# Mutating a minibinder against a CheW-like domain-containing protein

The starting design is an 84-residue minibinder that sets two helices against the loops and strands of a CheW-like domain-containing protein from unclassified Gemmatimonadota. All structures and outcomes here are computed predictions, and none was measured in a laboratory.

Target sequence: MSASELAARQARERADGRFSGRAEPRLEPRIMSRGYLLVRVDGKAYGLPLARVLEVGDLAEVLEVPRALPAMRGLTPVRGRLVPVVHLGALMSDRTPPPERGRTAVLVEIGAGEGARRVAFEVEDADDVVREAALPVPRGESLPWASGVARRRGALVPILDLDALGDRIG

Starting binder sequence: MKTSFKKKQDPKDKKFLKSIKKFPKIFQKEYKDGLNSKKEFEKFLQALIKILKKELKFFDGDGKKDAKKLIKDLKDILKFFKKR

On the binder's first helix, Phe16, Ile20 and Phe23 gather around target Leu63, while Phe27 rests on target Pro77. Binder Asp13 and Lys22 form salt bridges with target Arg67 and Glu61, respectively. On the second helix, Phe44 and Ala47 meet target Leu82, Ile51 meets target Leu75, and Glu55 and Phe58 reach target Arg67. Each trial mutates the best design so far, called the baseline.

## Trial 1: asparagine in place of Asp13, alanine in place of Glu55

Both original binder residues form salt bridges with target Arg67, and Glu55 also touches target Pro66. With asparagine and alanine substituted, the predicted outcome for binding is a decline. No reliable bound arrangement emerges. Removing both charged partners of the arginine is a plausible cause, though the two effects cannot be separated.

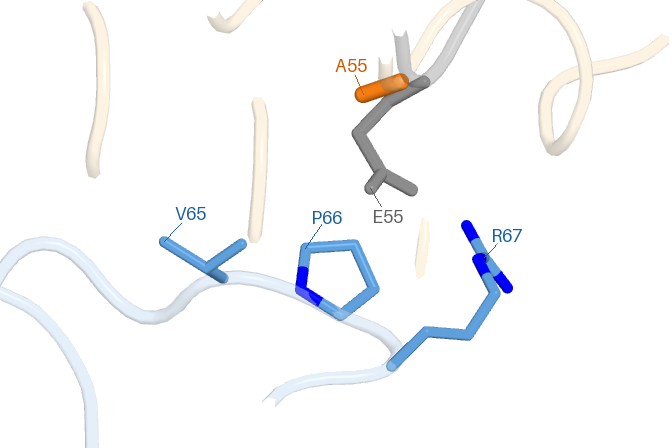
Alanine (orange) in place of binder Glu55 (gray), overlaid on the earlier pose, with target Val65, Pro66 and Arg67 (blue). Here and below, any dashes link polar atoms that lie close in one sampled model; the text counts only contacts that most of the models share.

## Trial 2: lysine in place of Ile26

Binder Ile26, on the first helix, only grazes target Glu61. According to the structural model, lysine here decreases binding. The variant cannot be placed with confidence, and so faint an original contact does not explain the loss.

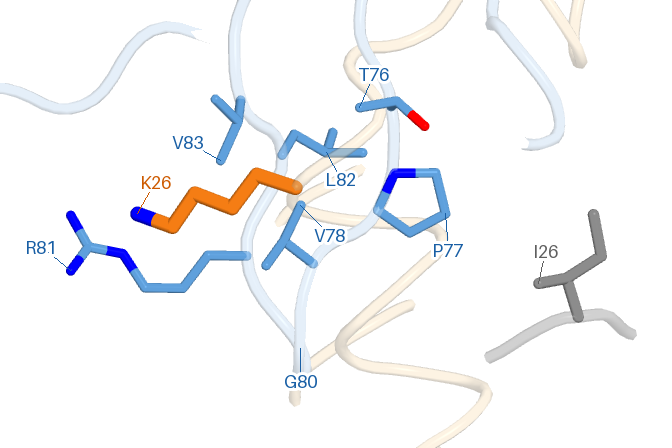
Lysine in place of binder Ile26, overlaid on the earlier pose, with target residues including Pro77, Gly80 and Leu82.

## Trial 3: tryptophan in place of Asp13

Binder Asp13 pairs with target Arg67. The tryptophan variant is predicted to engage the target less strongly than the baseline does. Its docking is uncertain, perhaps because a bulky, neutral ring cannot replace a compact negative charge.

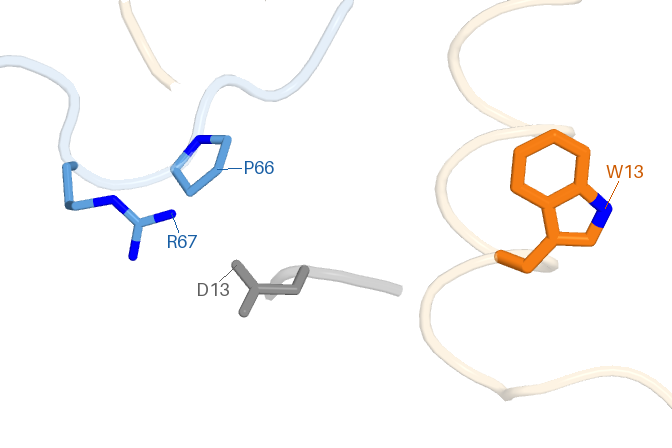
Tryptophan in place of binder Asp13, overlaid on the earlier pose, with target Pro66 and Arg67.

## Trial 4: tyrosine in place of Phe16, isoleucine in place of Phe23

Binder Phe16 lies against target Leu63 and Pro66, and binder Phe23 covers target Glu61, Val62 and Leu63. For the double mutant, we would expect weaker binding than the baseline's. No dependable complex results. The added hydroxyl, the lost ring or both may disturb packing around target Leu63.

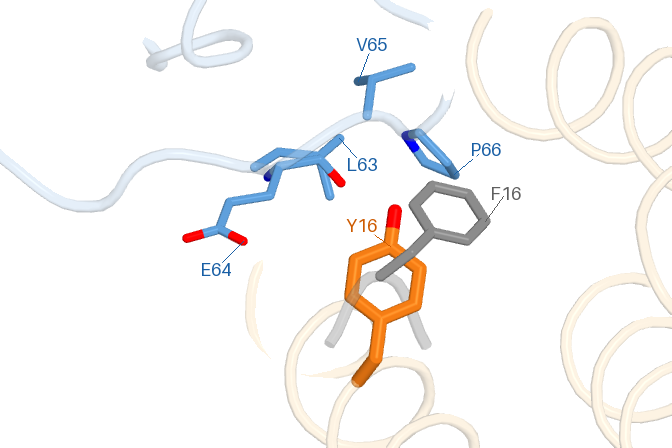
Tyrosine in place of binder Phe16, overlaid on the earlier pose, with target Leu63 through Pro66.

## Trial 5: leucine in place of Phe23

This mutation replaces only the binder ring that spans target Glu61 through Leu63. Assessed computationally, the leucine variant binds less strongly than the baseline. Its position on the target is unresolved, but the loss suggests that hydrophobicity alone is insufficient here.

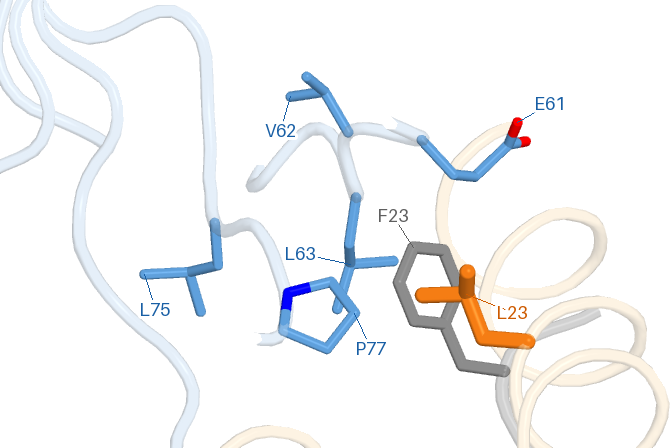
Leucine in place of binder Phe23, with target Glu61, Val62, Leu63, Leu75 and Pro77.

## Trial 6: alanine in place of Phe27

Binder Phe27, which rests on target Pro77, is trimmed to alanine. The predicted outcome for binding is essentially no change, and the baseline stays. Alanine makes no persistent target contact, so the ring appears dispensable in this design.

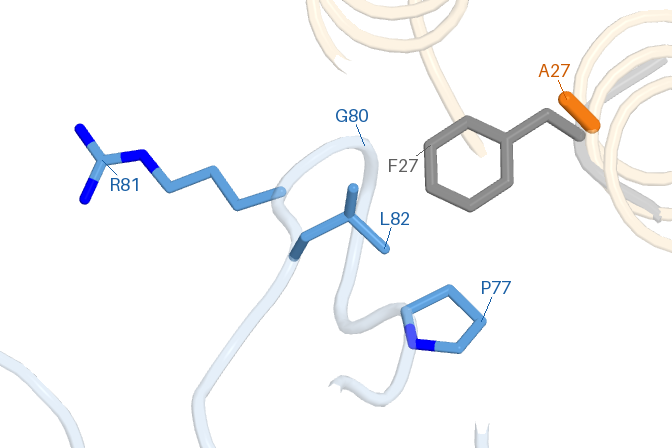
Alanine in place of binder Phe27, with target Pro77, Gly80, Arg81 and Leu82.

## Trial 7: isoleucine in place of Glu55

Binder Glu55 touches target Pro66 and pairs with target Arg67. In the model, isoleucine at this position decreases binding. No trustworthy pose is found, possibly because a branched hydrocarbon offers the arginine no polar partner.

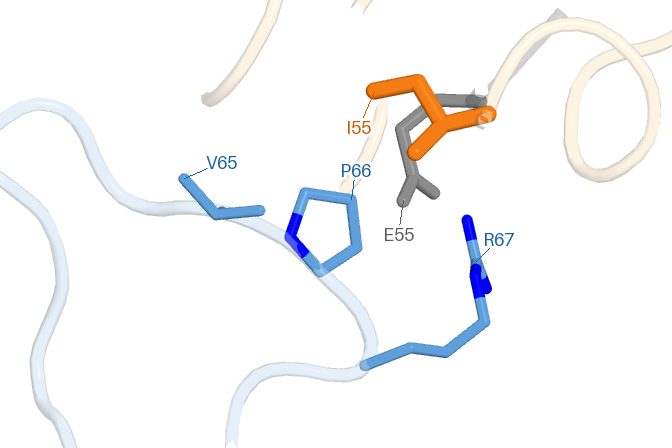
Isoleucine in place of binder Glu55, overlaid on the earlier pose, with target Val65, Pro66 and Arg67.

## Trial 8: glutamine in place of Glu55

The same binder glutamate, beside target Pro66 and Arg67, becomes an amide. The glutamine variant is predicted to engage the target more strongly than the baseline does, and it is carried forward. Gln55 hydrogen-bonds to target Arg67, giving up the salt bridge and the proline contact. Since binder Asp13 already supplies a countercharge, a neutral acceptor with glutamate's reach may suit the site better than a second acid.

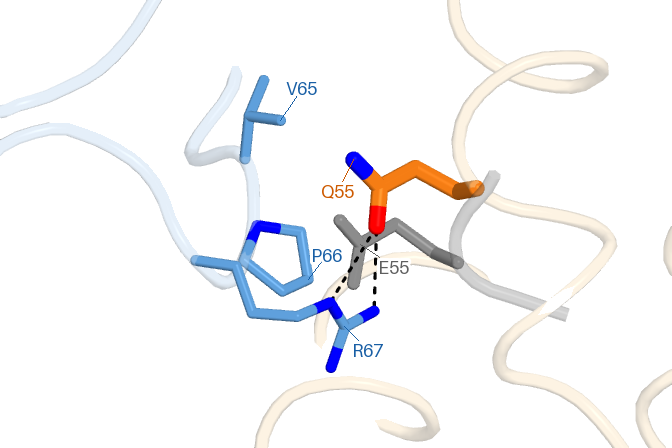
Glutamine in place of binder Glu55, with target Val65, Pro66 and Arg67.

## Trial 9: tyrosine in place of Phe23, glutamate in place of Ile51

Binder Phe23 covers target Glu61 through Leu63, while binder Ile51 sits against target Leu75 and Leu82. For this pair of mutations, expected binding is weaker than the baseline's. The tyrosine hydrogen-bonds to the backbone of target Leu63 but loses Val62, and the glutamate touches target Val65 and Leu75. Placing a charge among these nonpolar residues may cost more than the new bond returns, although either mutation could be responsible.

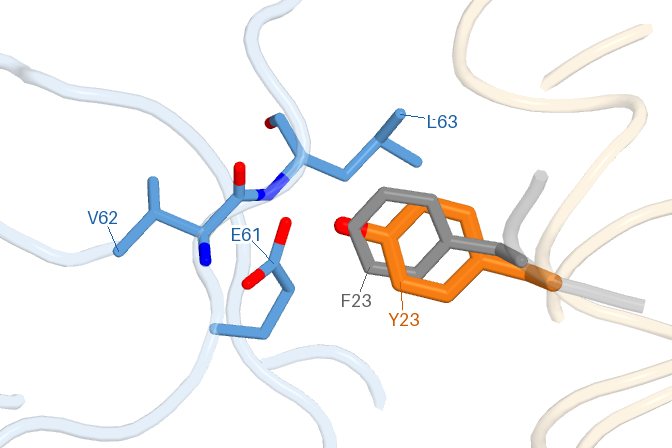
Tyrosine in place of binder Phe23, with target Glu61, Val62 and Leu63.

## Trial 10: glycine in place of Lys43

Binder Lys43, on the second helix, leans on Gly80 in a target loop. As modelled, the glycine variant binds far more strongly than the baseline and takes its place. Gly43 itself hardly meets that residue, but neighbouring binder Phe44 gains contact with target Val78 and a backbone-to-backbone hydrogen bond with target Gly80. Removing the long side chain probably lets the helix settle closer to the loop, outweighing the loss of the salt bridge between binder Lys22 and target Glu61.

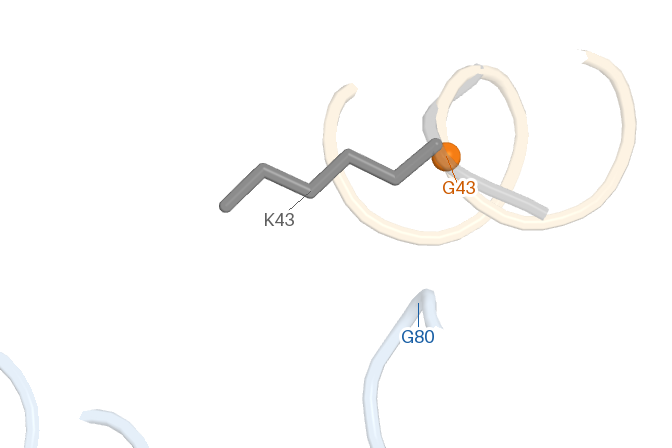
Glycine in place of binder Lys43, with target Gly80 and the old binder overlaid on the new pose.

## Trial 11: lysine in place of Ile26

In the baseline carrying Gly43 and Gln55, binder Ile26 rests against target Glu61. According to the model, lysine here greatly decreases binding. It forms a salt bridge with that glutamate, but the binder shifts, and its Phe44 loses target Val78, Arg79 and Arg81 while gaining Leu82. The new charge pair seems to come at the expense of more valuable packing.

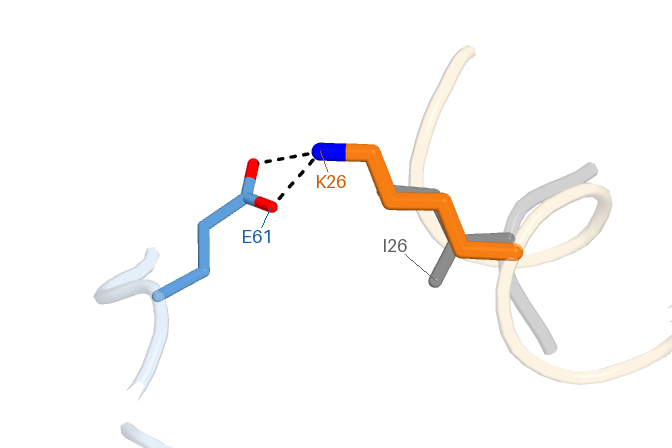
Lysine in place of binder Ile26, with target Glu61.

## Trial 12: leucine in place of Phe44

Binder Phe44 contacts target Pro77 through Arg81 and makes the backbone hydrogen bond to Gly80. The leucine variant is predicted to engage the target about as strongly as the baseline does, and it is not adopted. Leucine loses that bond along with target Val78 and Arg79, but gains target Leu82, while binder Phe23 regains target Val62. These exchanges may roughly cancel.

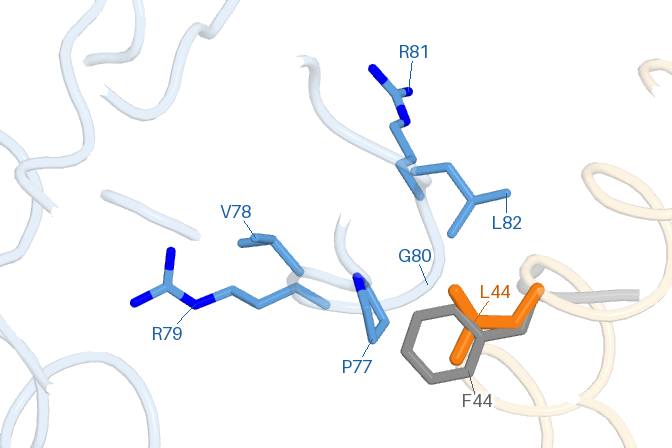
Leucine in place of binder Phe44, with target Pro77 through Leu82.

## Trial 13: glutamate in place of Asp13

This mutation lengthens binder Asp13, the partner of target Arg67, by one methylene group. We would expect binding to be far weaker than the baseline's. The salt bridge persists, so the contacts do not explain the drop. Aspartate's shorter, less flexible side chain may matter alongside its charge.

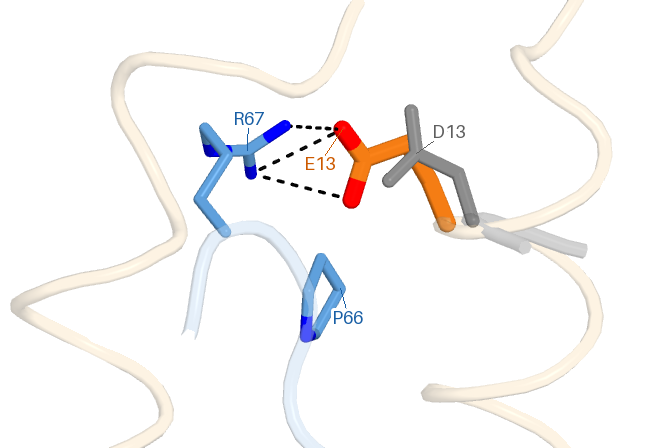
Glutamate in place of binder Asp13, with target Pro66 and Arg67.

## Trial 14: leucine in place of Phe23

In the present baseline, binder Phe23 touches target Glu61 and Leu63. When binding is computed for the leucine variant, it falls far below the baseline's. Leucine keeps only target Leu63, suggesting that a broad, flat ring is needed to span this stretch of loop.

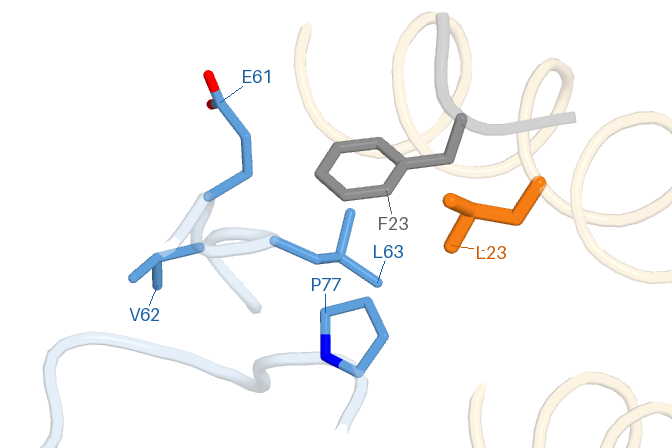
Leucine in place of binder Phe23, with target Glu61, Val62, Leu63 and Pro77.

## Trial 15: valine in place of Phe16, phenylalanine in place of Gln55

Binder Phe16 covers target Leu63, Val65 and Pro66, and binder Gln55 hydrogen-bonds to target Arg67. With both replaced, the predicted outcome is a steep decline in binding. The model finds no convincing complex. Valine's smaller surface and phenylalanine's lack of a polar group could each contribute.

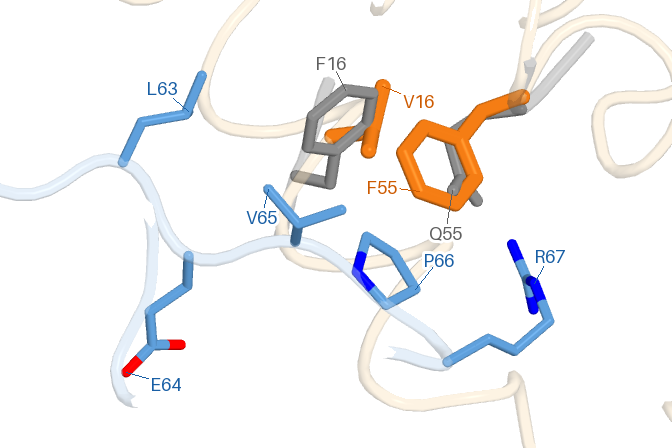
Valine in place of binder Phe16 and phenylalanine in place of Gln55, overlaid on the earlier pose, with target Leu63 through Arg67.

## Trial 16: methionine in place of Phe27, asparagine in place of Gln55

Binder Phe27 meets target Pro77, and binder Gln55 bonds to target Arg67. The structural model indicates that these mutations sharply decrease binding. Both interactions survive, and binder Phe23 adds target Val62, so the contacts leave the loss unexplained. The shorter amide might strain the geometry, but its effect is not isolated.

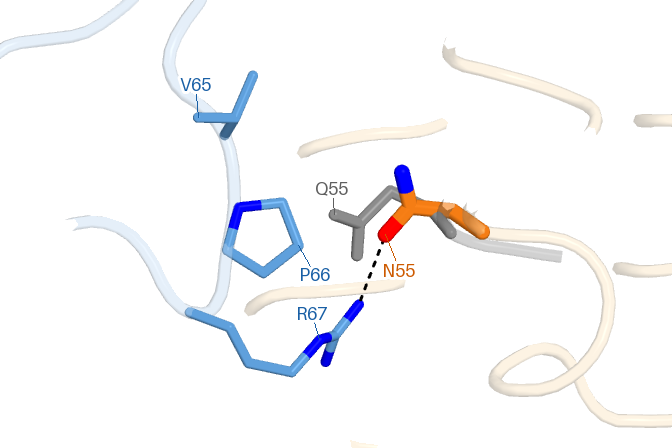
Asparagine in place of binder Gln55, with target Val65, Pro66 and Arg67.

## Trial 17: methionine in place of Gln9, valine in place of Ile51

Gln9 lies in a binder loop without lasting target contact, while binder Ile51 touches target Leu75. The variant is predicted to engage the target more strongly than the baseline does, and both mutations are kept. Met9 likewise has no stable partner, and Val51 retains target Leu75. A smaller hydrophobic residue may fit more comfortably, but the contacts do not reveal which mutation helps.

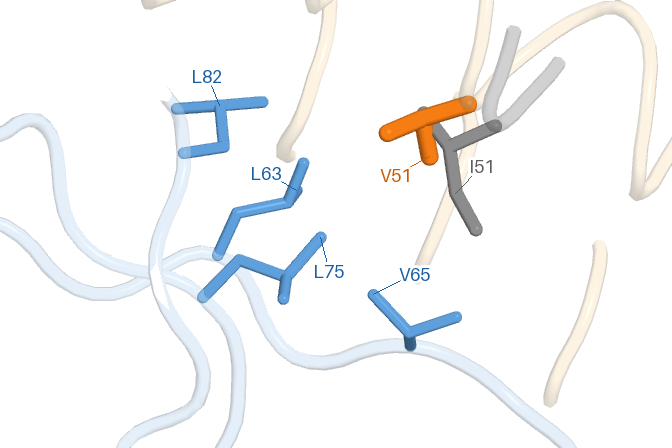
Valine in place of binder Ile51, with target Leu63, Val65, Leu75 and Leu82.

## Trial 18: lysine in place of Pro11, glutamate in place of Asp13

On the binder's first helix, Pro11 makes no consistent target contact, while Asp13 pairs with target Arg67. Expected binding for this variant is far weaker than the baseline's. Its placement is unreliable. Glutamate alone is damaging in trial 13 and may suffice to explain this loss, leaving the lysine's role unknown.

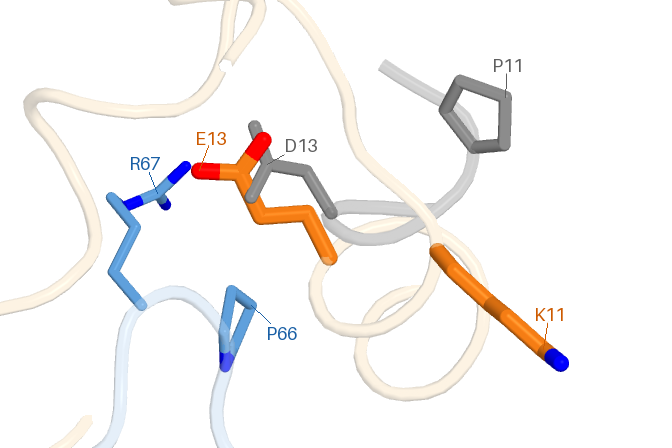
Glutamate in place of binder Asp13 and lysine in place of Pro11, overlaid on the earlier pose, with target Pro66 and Arg67.

## The final design and what the target favors

The best design comes from trial 17 and carries methionine in place of Gln9, glycine in place of Lys43, valine in place of Ile51 and glutamine in place of Glu55. Its interface is confidently modelled, and its predicted binding is far stronger than the starting design's.

Final binder sequence: MKTSFKKKMDPKDKKFLKSIKKFPKIFQKEYKDGLNSKKEFEGFLQALIKVLKKQLKFFDGDGKKDAKKLIKDLKDILKFFKKR

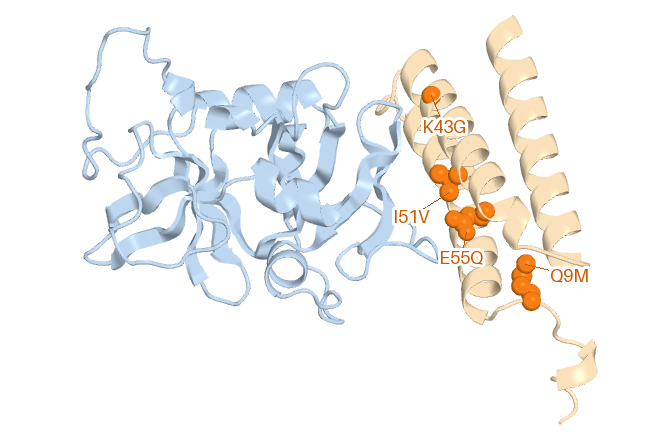
The final complex, with the target pale blue, the binder pale orange and side chains that differ from the start as orange spheres.

Around target Arg67, the predictions favor a short acid at binder position 13 and glutamine's long, neutral amide at 55. Around target Leu63, they favor phenylalanine at binder position 23 and probably at 16, although the latter is only tested in combination. Beside target Gly80, they favor glycine at binder position 43, followed by a sizeable hydrophobic residue, phenylalanine or leucine, at 44. A modest nonpolar side chain at binder position 51 appears to suit target Leu75, while the ring at binder position 27 seems optional, at least in the starting design.

The predictions disfavor lysine at binder position 26, a longer or bulkier residue at 13, an aliphatic one at 23 and a nonpolar one at 55. They also caution against pursuing an extra salt bridge or hydrogen bond when it loosens the packing against the target's loops.